# Designing a nanobody against a YdhG-like protein

The target is a bacterial YdhG-like domain-containing protein, shown here as a sequence that may be one domain of it. The binder is a nanobody, and both chains are numbered sequentially, without an antibody numbering scheme.

Target sequence: MAENKTKPTGVSPTKFINELEDPQQRKDCKQLVKMMKSATGEKAVMWGPSIVGFGAYHYKYASGHEGDMMIVGFAPRKSQLSLYLSCDIQQSADLLAKLGKHKTGKGCLYIKKLEDVDQDVLTALIQRGIDEVEQKHPQT

Starting nanobody: DVQLVESGGGLVQPGGSLRLSCAASESISSLPRMAWYRQGPGEQRELVAVIRSDGSTRYADSVKGRFTISRDNAKNMVYLLMSNLRPEDTAVYYCNRPFKTPWGQGTQVTVSS

Backbone model:
Amino acid sequence: MAENKTKPTGVSPTKFINELEDPQQRKDCKQLVKMMKSATGEKAVMWGPSIVGFGAYHYKYASGHEGDMMIVGFAPRKSQLSLYLSCDIQQSADLLAKLGKHKTGKGCLYIKKLEDVDQDVLTALIQRGIDEVEQKHPQT
Amino acid sequence: DVQLVESGGGLVQPGGSLRLSCAASESISSLPRMAWYRQGPGEQRELVAVIRSDGSTRYADSVKGRFTISRDNAKNMVYLLMSNLRPEDTAVYYCNRPFKTPWGQGTQVTVSS
């Protein structure tokens, strides 16, 4: 997944979102910013060309590979929203069963639009993902 | 910068109870998350409990039903009420904001007969 090499940029997330052609995606992305900013206490930052991320943590694997990554984030795609919630999908089956219309794959949650999902359940998934990042990557 | 000081640890028998306290130097009401962690002998620090600004909580499976995290925004305090303690709960307990450094000194909890 190319996002492991993605780094923060100085590009404005607000400008990026306002330039999206699809009005539904603009509305949904603005709401996702509110949700993820509230959950993390961090401002939106662009990670690479298309990922809007919130917070950062340092990871270091046993292999010696290390770097920085956003805690949670999202990216508007051509026909869907990719949600980077950092939660273990297998440990989230209870919430996913209540979420509404979605797909999972390669550590990502995909939804077509926010109105397809229960936003309280999505908030719970975001919160769980933040907890899991902290547990797996304790900062020293 | 918020400073956090843990207290309330001690020696307790199995089945006993303790309440840990975390005193913050500044207001905690605007912080999105506060948490308790613990580190046993030779182990990595692990998340024990989280309390969020909306009052919702989450617990590690090993402590569910026995521990309760709470907060008092007026006193800038976060608490961990530990009940039905077991020897495996022996650890240094820390309070912090997730993803933030530095760590405090912690408070030792020892569960032994």

The site includes a helical face of the target bearing Q127, I130, D131, E134 and Q135. Nearby lie the helix end and loop from K37 to E42, the strand residue I71, and the tail from P138 to T140. All structures and binding effects here are computed, not measured.

Each candidate makes one replacement in the working design, the best nanobody so far, and is compared with it.

## CDR2 and CDR3 at the helical face

Problem. Label R52S, in CDR2, as a predicted gain, loss or neutral change in binding.

Solution. A predicted gain. The binder's R52 lies against target Q127, hydrogen-bonds to it and forms a salt bridge with target D131, whereas serine only grazes Q127. However, binder R58 gains a hydrogen bond to Q127 and is no longer close to the like charge of target R128. The backbone of binder L47 also bonds to target Q135. Removing a bulky arginine probably lets its neighbour settle better. R52S enters the working design.

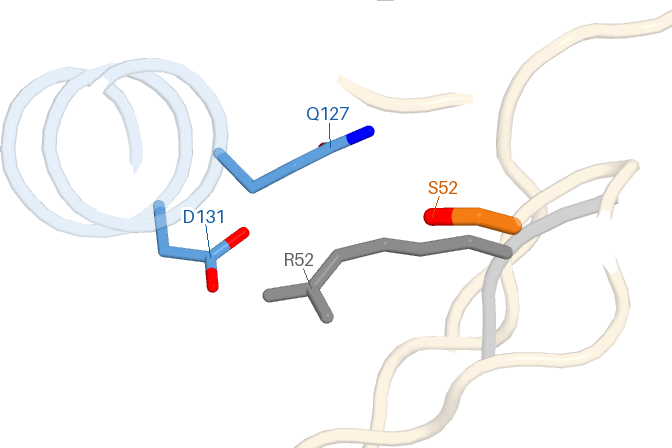
R52S near target Q127 and D131, with the old side chain in gray, the new one in orange and target residues in blue. Each close-up shows one of several predicted models, with close polar atoms joined by dashes; the text follows the consensus of the predictions, so the two can differ.

Problem. Classify P98L, in CDR3, as affinity-enhancing, affinity-reducing or neutral in the prediction.

Solution. Affinity-enhancing, as modelled. Proline rests against target E134, while leucine reaches target T40 and I130. Binder R33 gains a salt bridge with E134 and binder F99 meets target Q139, although both lose contact with I130. A longer side chain, or release from proline's rigid backbone, may let the loop fit better. P98L is carried forward.

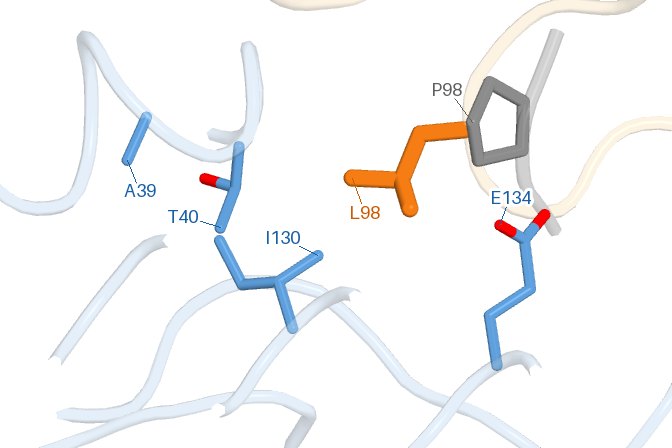
P98L with target A39, T40, I130 and E134.

Problem. What is the expected affinity change for F99H, in CDR3?

Solution. A large predicted decrease. Phenylalanine contacts target Y57, I71, V133, E134 and Q139, and has a backbone hydrogen bond with E134. Histidine keeps Y57, I71 and Q139 but loses V133 and its hold on E134. Extra packing by binder R33 and L98 does not compensate. The polar ring may suit this largely nonpolar patch poorly while offering no bond to E134 in return. F99 stays.

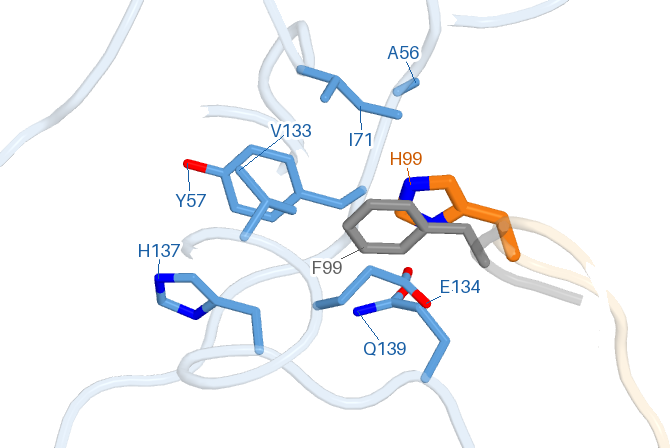
F99H among target Y57, I71, V133, E134 and Q139.

## The CDR2 flank

Problem. Is the R58H candidate, altered in CDR2, predicted to bind more strongly than the working design?

Solution. No, it is predicted to be much weaker. Binder R58 lies along target Q127 and D131, hydrogen-bonding to the first and pairing its charge with the second. With histidine, no reliable binding arrangement emerges. Histidine is shorter and mostly uncharged at neutral pH, so it probably cannot do the same job. The replacement is dropped.

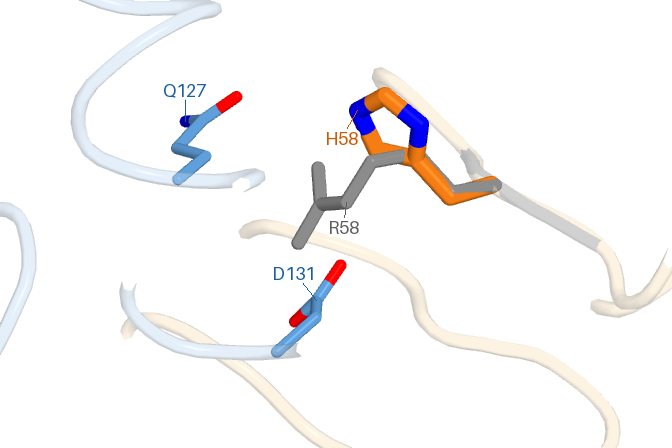
R58H overlaid on the earlier design's pose, beside target Q127 and D131.

Problem. Label R58S, at the same position, as a predicted gain, loss or neutral change.

Solution. A large predicted loss. The position of this candidate on the target is uncertain, so its contacts cannot be read. Serine can hydrogen-bond, but it lacks the reach and charge that arginine brings to target Q127 and D131, which is the likely difficulty. R58 remains.

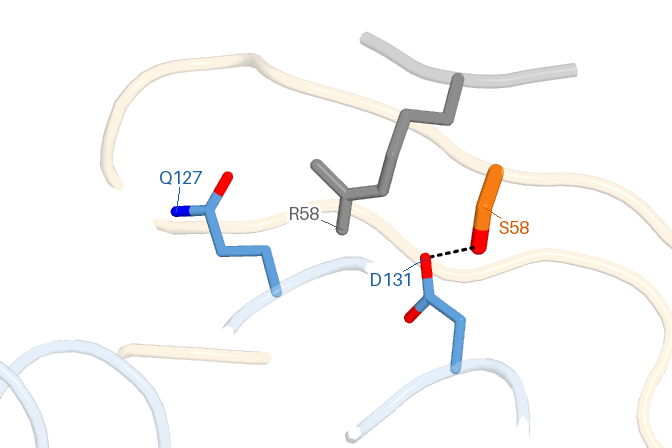
R58S with target Q127 and D131.

Problem. Classify the modelled effect of S56H, in CDR2: affinity-enhancing, affinity-reducing or neutral?

Solution. Strongly affinity-reducing in the prediction. Binder S56 hydrogen-bonds to target Q127 in the working design, and the histidine candidate has no dependable placement. A ring may be too large for a spot that a small hydroxyl side chain suits. S56 is kept.

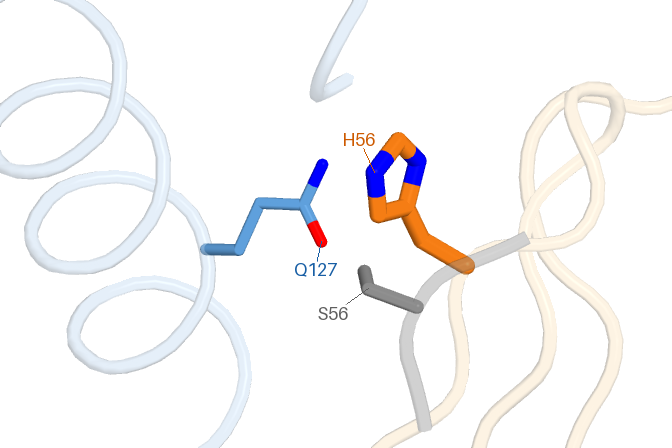
S56H next to target Q127.

## Around target D131 and E134

Problem. What affinity change is expected for L98R, in CDR3?

Solution. None to speak of is predicted. Arginine trades leucine's packing against target T40 and I130 for salt bridges with target D131 and E134, and the nanobody shifts. Binder R33 loses its own bridges to those same acids, turning to target T40 and the backbone of A39. Binder F99 regains I130, while binder P32 leaves T40. One arginine seems simply to take over from another, with no net benefit. L98 stays.

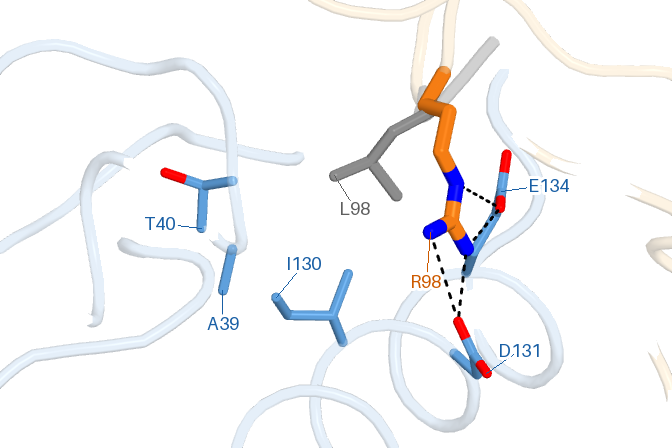
L98R with target A39, T40, I130, D131 and E134.

Problem. Does R58K, in CDR2, give a stronger predicted binder than the working design?

Solution. No, a far weaker one is predicted. Lysine keeps the positive charge, yet the complex cannot be modelled with confidence. Together with the histidine and serine results, this suggests that charge alone is insufficient. Arginine's long side chain and flat guanidinium group may be needed to engage target Q127 and D131 at once. R58 is retained.

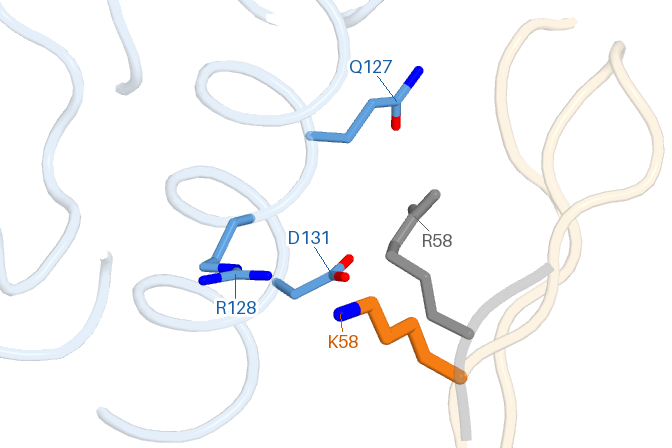
R58K beside target Q127, R128 and D131.

Problem. Label F99S, in CDR3, as a gain, loss or neutral change in predicted binding.

Solution. A predicted gain. Serine gives up the ring's contacts with target Y57, I71 and V133, but hydrogen-bonds to E134 and still touches Q139. Binder P32 now meets target S38, and binder R33 replaces L98 against I130. Binder L47 exchanges its backbone bond to target Q135 for packing, and binder T101 leaves target T140.

The aromatic ring is therefore dispensable. Phenylalanine and serine each support a hydrogen bond with E134 and histidine does not, so that bond may matter more than bulk. F99S joins the working design.

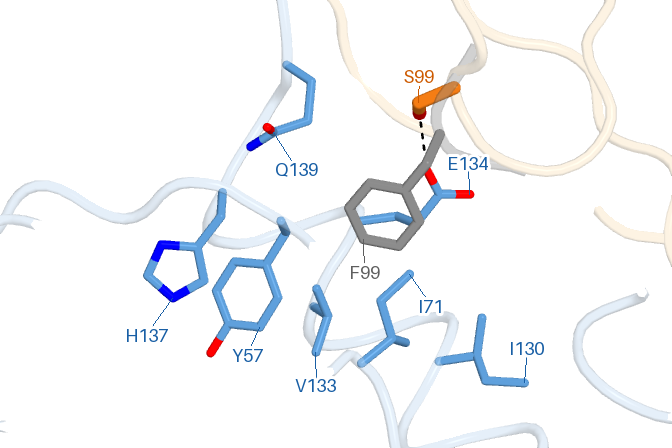
F99S among target Y57, I71, V133, E134 and Q139.

## CDR2 near target Q127

Problem. Is D54N, in CDR2, predicted to be affinity-enhancing, affinity-reducing or neutral?

Solution. Affinity-reducing, by a wide predicted margin. Binder D54 only brushes target Q127, and asparagine makes no consistent contact with the target. Farther away, binder S99 loses its hold on target E134 and Q139. The local contacts do not explain so large an effect, though the aspartate's charge may help organize CDR2. D54 stays.

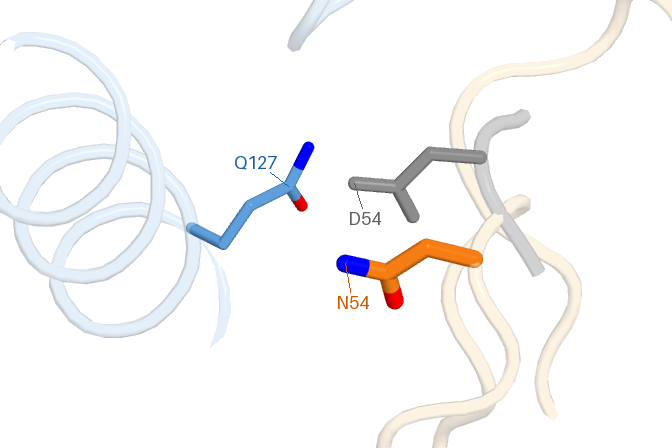
D54N near target Q127.

Problem. What is the expected affinity change for S52R, which restores the original CDR2 residue?

Solution. A large predicted decrease. Where serine hardly reaches target Q127, arginine presses against it and re-forms the salt bridge with D131. Binder R58, however, loses its hydrogen bond and packing with Q127, and binder P32 leaves target S38. This mirrors R52S and supports the inference that a long side chain at 52 competes with R58. Serine is kept.

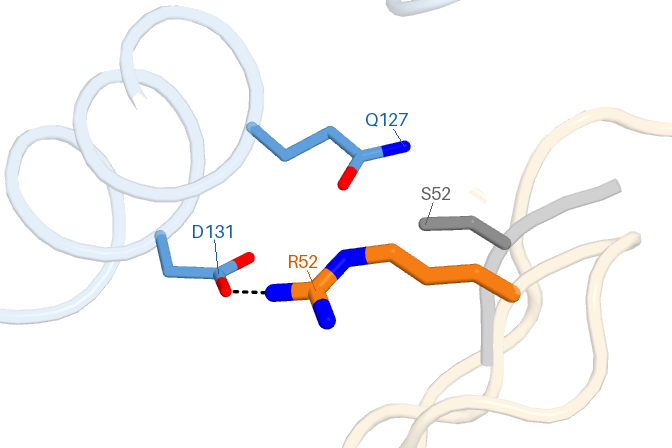
S52R with target Q127 and D131.

Problem. Is the S56I candidate, altered in CDR2, expected to bind more strongly than the working design?

Solution. No, it is expected to bind much more weakly. In the present working design, binder S56 has only a glancing contact with target Q127. Isoleucine finds no lasting partner, and binder S99 comes away from target E134 and Q139. The contacts give no clear link between these changes. With the histidine result, they suggest that position 56 prefers a small polar residue. The replacement is dropped.

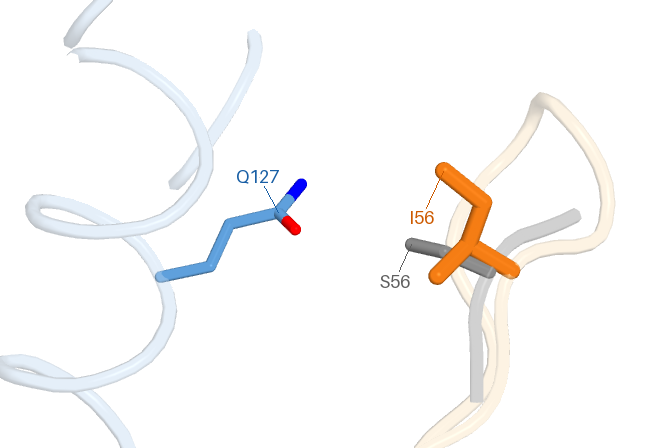
S56I next to target Q127.

Problem. Label D54Y, in CDR2, as a predicted gain, loss or neutral change.

Solution. A large predicted loss. Aspartate's contact with target Q127 is marginal, yet the tyrosine candidate yields no trustworthy complex. Similarly sized asparagine also fares badly, so bulk cannot be the whole explanation. Both replacements remove the carboxylate, which may support the loop's shape or charge balance. D54 remains.

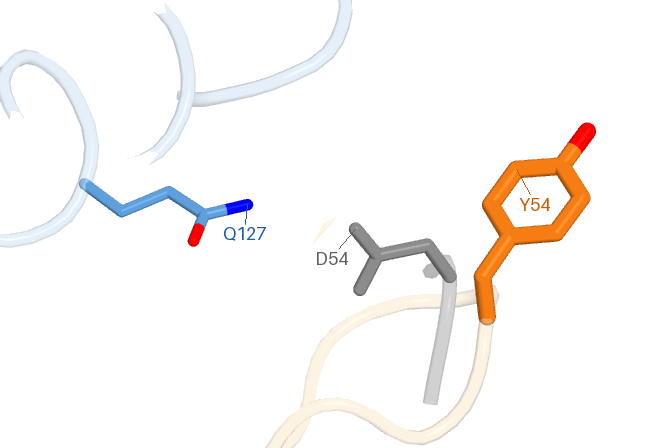
D54Y overlaid on the earlier design's pose, near target Q127.

## CDR3 between the target's loop and helix

Problem. Classify R97N, in CDR3, as affinity-enhancing, affinity-reducing or neutral in the prediction.

Solution. Sharply affinity-reducing, as computed. Binder R97 hydrogen-bonds to the backbone of target T40 and forms a salt bridge with target E42. With asparagine, the nanobody's placement becomes uncertain. A short, neutral amide cannot form that bridge and probably falls short of the loop. R97 is retained.

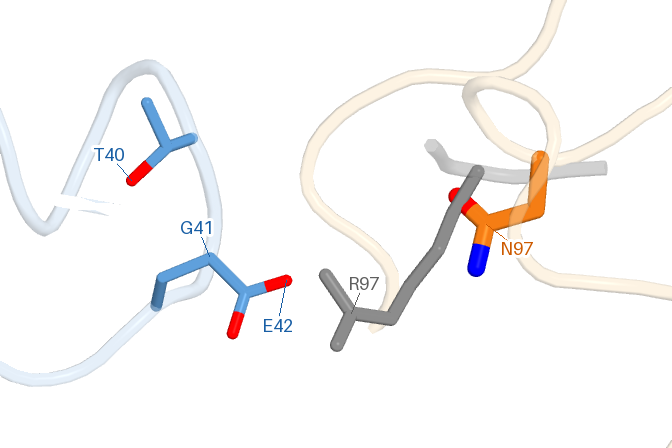
R97N beside target T40, G41 and E42.

Problem. What affinity change is expected for S99G, in CDR3?

Solution. A large predicted decrease. Serine bonds to target E134 and touches Q139, whereas the glycine candidate has no convincing bound arrangement. Glycine removes the hydroxyl and makes the backbone more flexible, and either change could undermine the link to E134. Small size alone is apparently not enough. S99 stays.

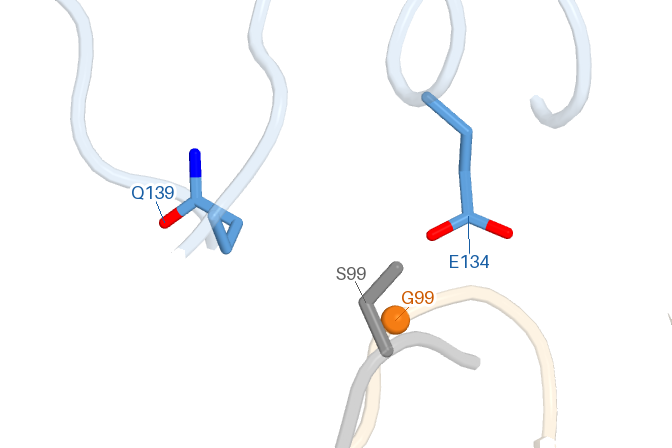
S99G overlaid on the earlier design's pose, with target E134 and Q139.

## What this target wants from a binder

The best design carries R52S, P98L and F99S. It is predicted to bind far better than the starting nanobody, and its interface is modelled with confidence.

Final nanobody: DVQLVESGGGLVQPGGSLRLSCAASESISSLPRMAWYRQGPGEQRELVAVISSDGSTRYADSVKGRFTISRDNAKNMVYLLMSNLRPEDTAVYYCNRLSKTPWGQGTQVTVSS

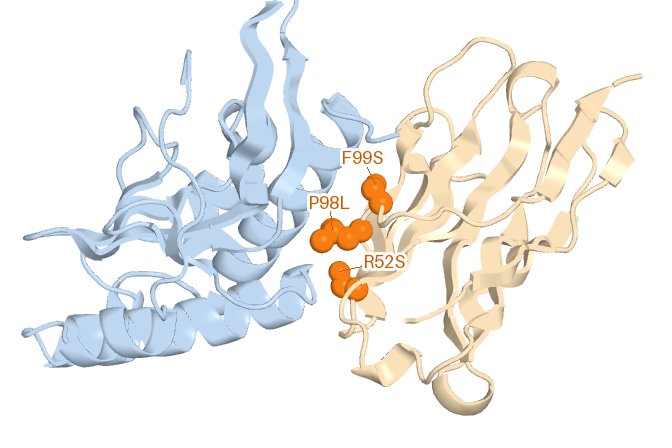
The final complex, with the target in pale blue, the binder in pale orange and side chains that differ from the start as orange spheres.

The predictions favor arginines placed to meet the target's acids. Binder R58 engages target Q127 and D131, and even lysine is no substitute. Binder R97 holds target T40 and E42. Binder R33 bridges to D131 and E134, K100 pairs with E42, and Y37 hydrogen-bonds to E134, although these positions are not varied here. Neither are binder P32, Q44 and L47, which pack against target S38, A39 and G41, against P138, and against D131 and Q135, respectively.

In CDR3, the predictions favor leucine over proline at 98, where it finally rests against target E42 and I71. Arginine does about as well in the one background tested. At 99 they favor serine, bonded to E134, over phenylalanine, and strongly disfavor histidine and glycine. In CDR2 they favor serine at 52 and 56 and aspartate at 54, despite how little these touch the target.

The changes to avoid, on these predictions, are shortening R58 or R97, enlarging S56, neutralizing D54, and adding an arginine at 52, where its salt bridge appears to come at the expense of R58.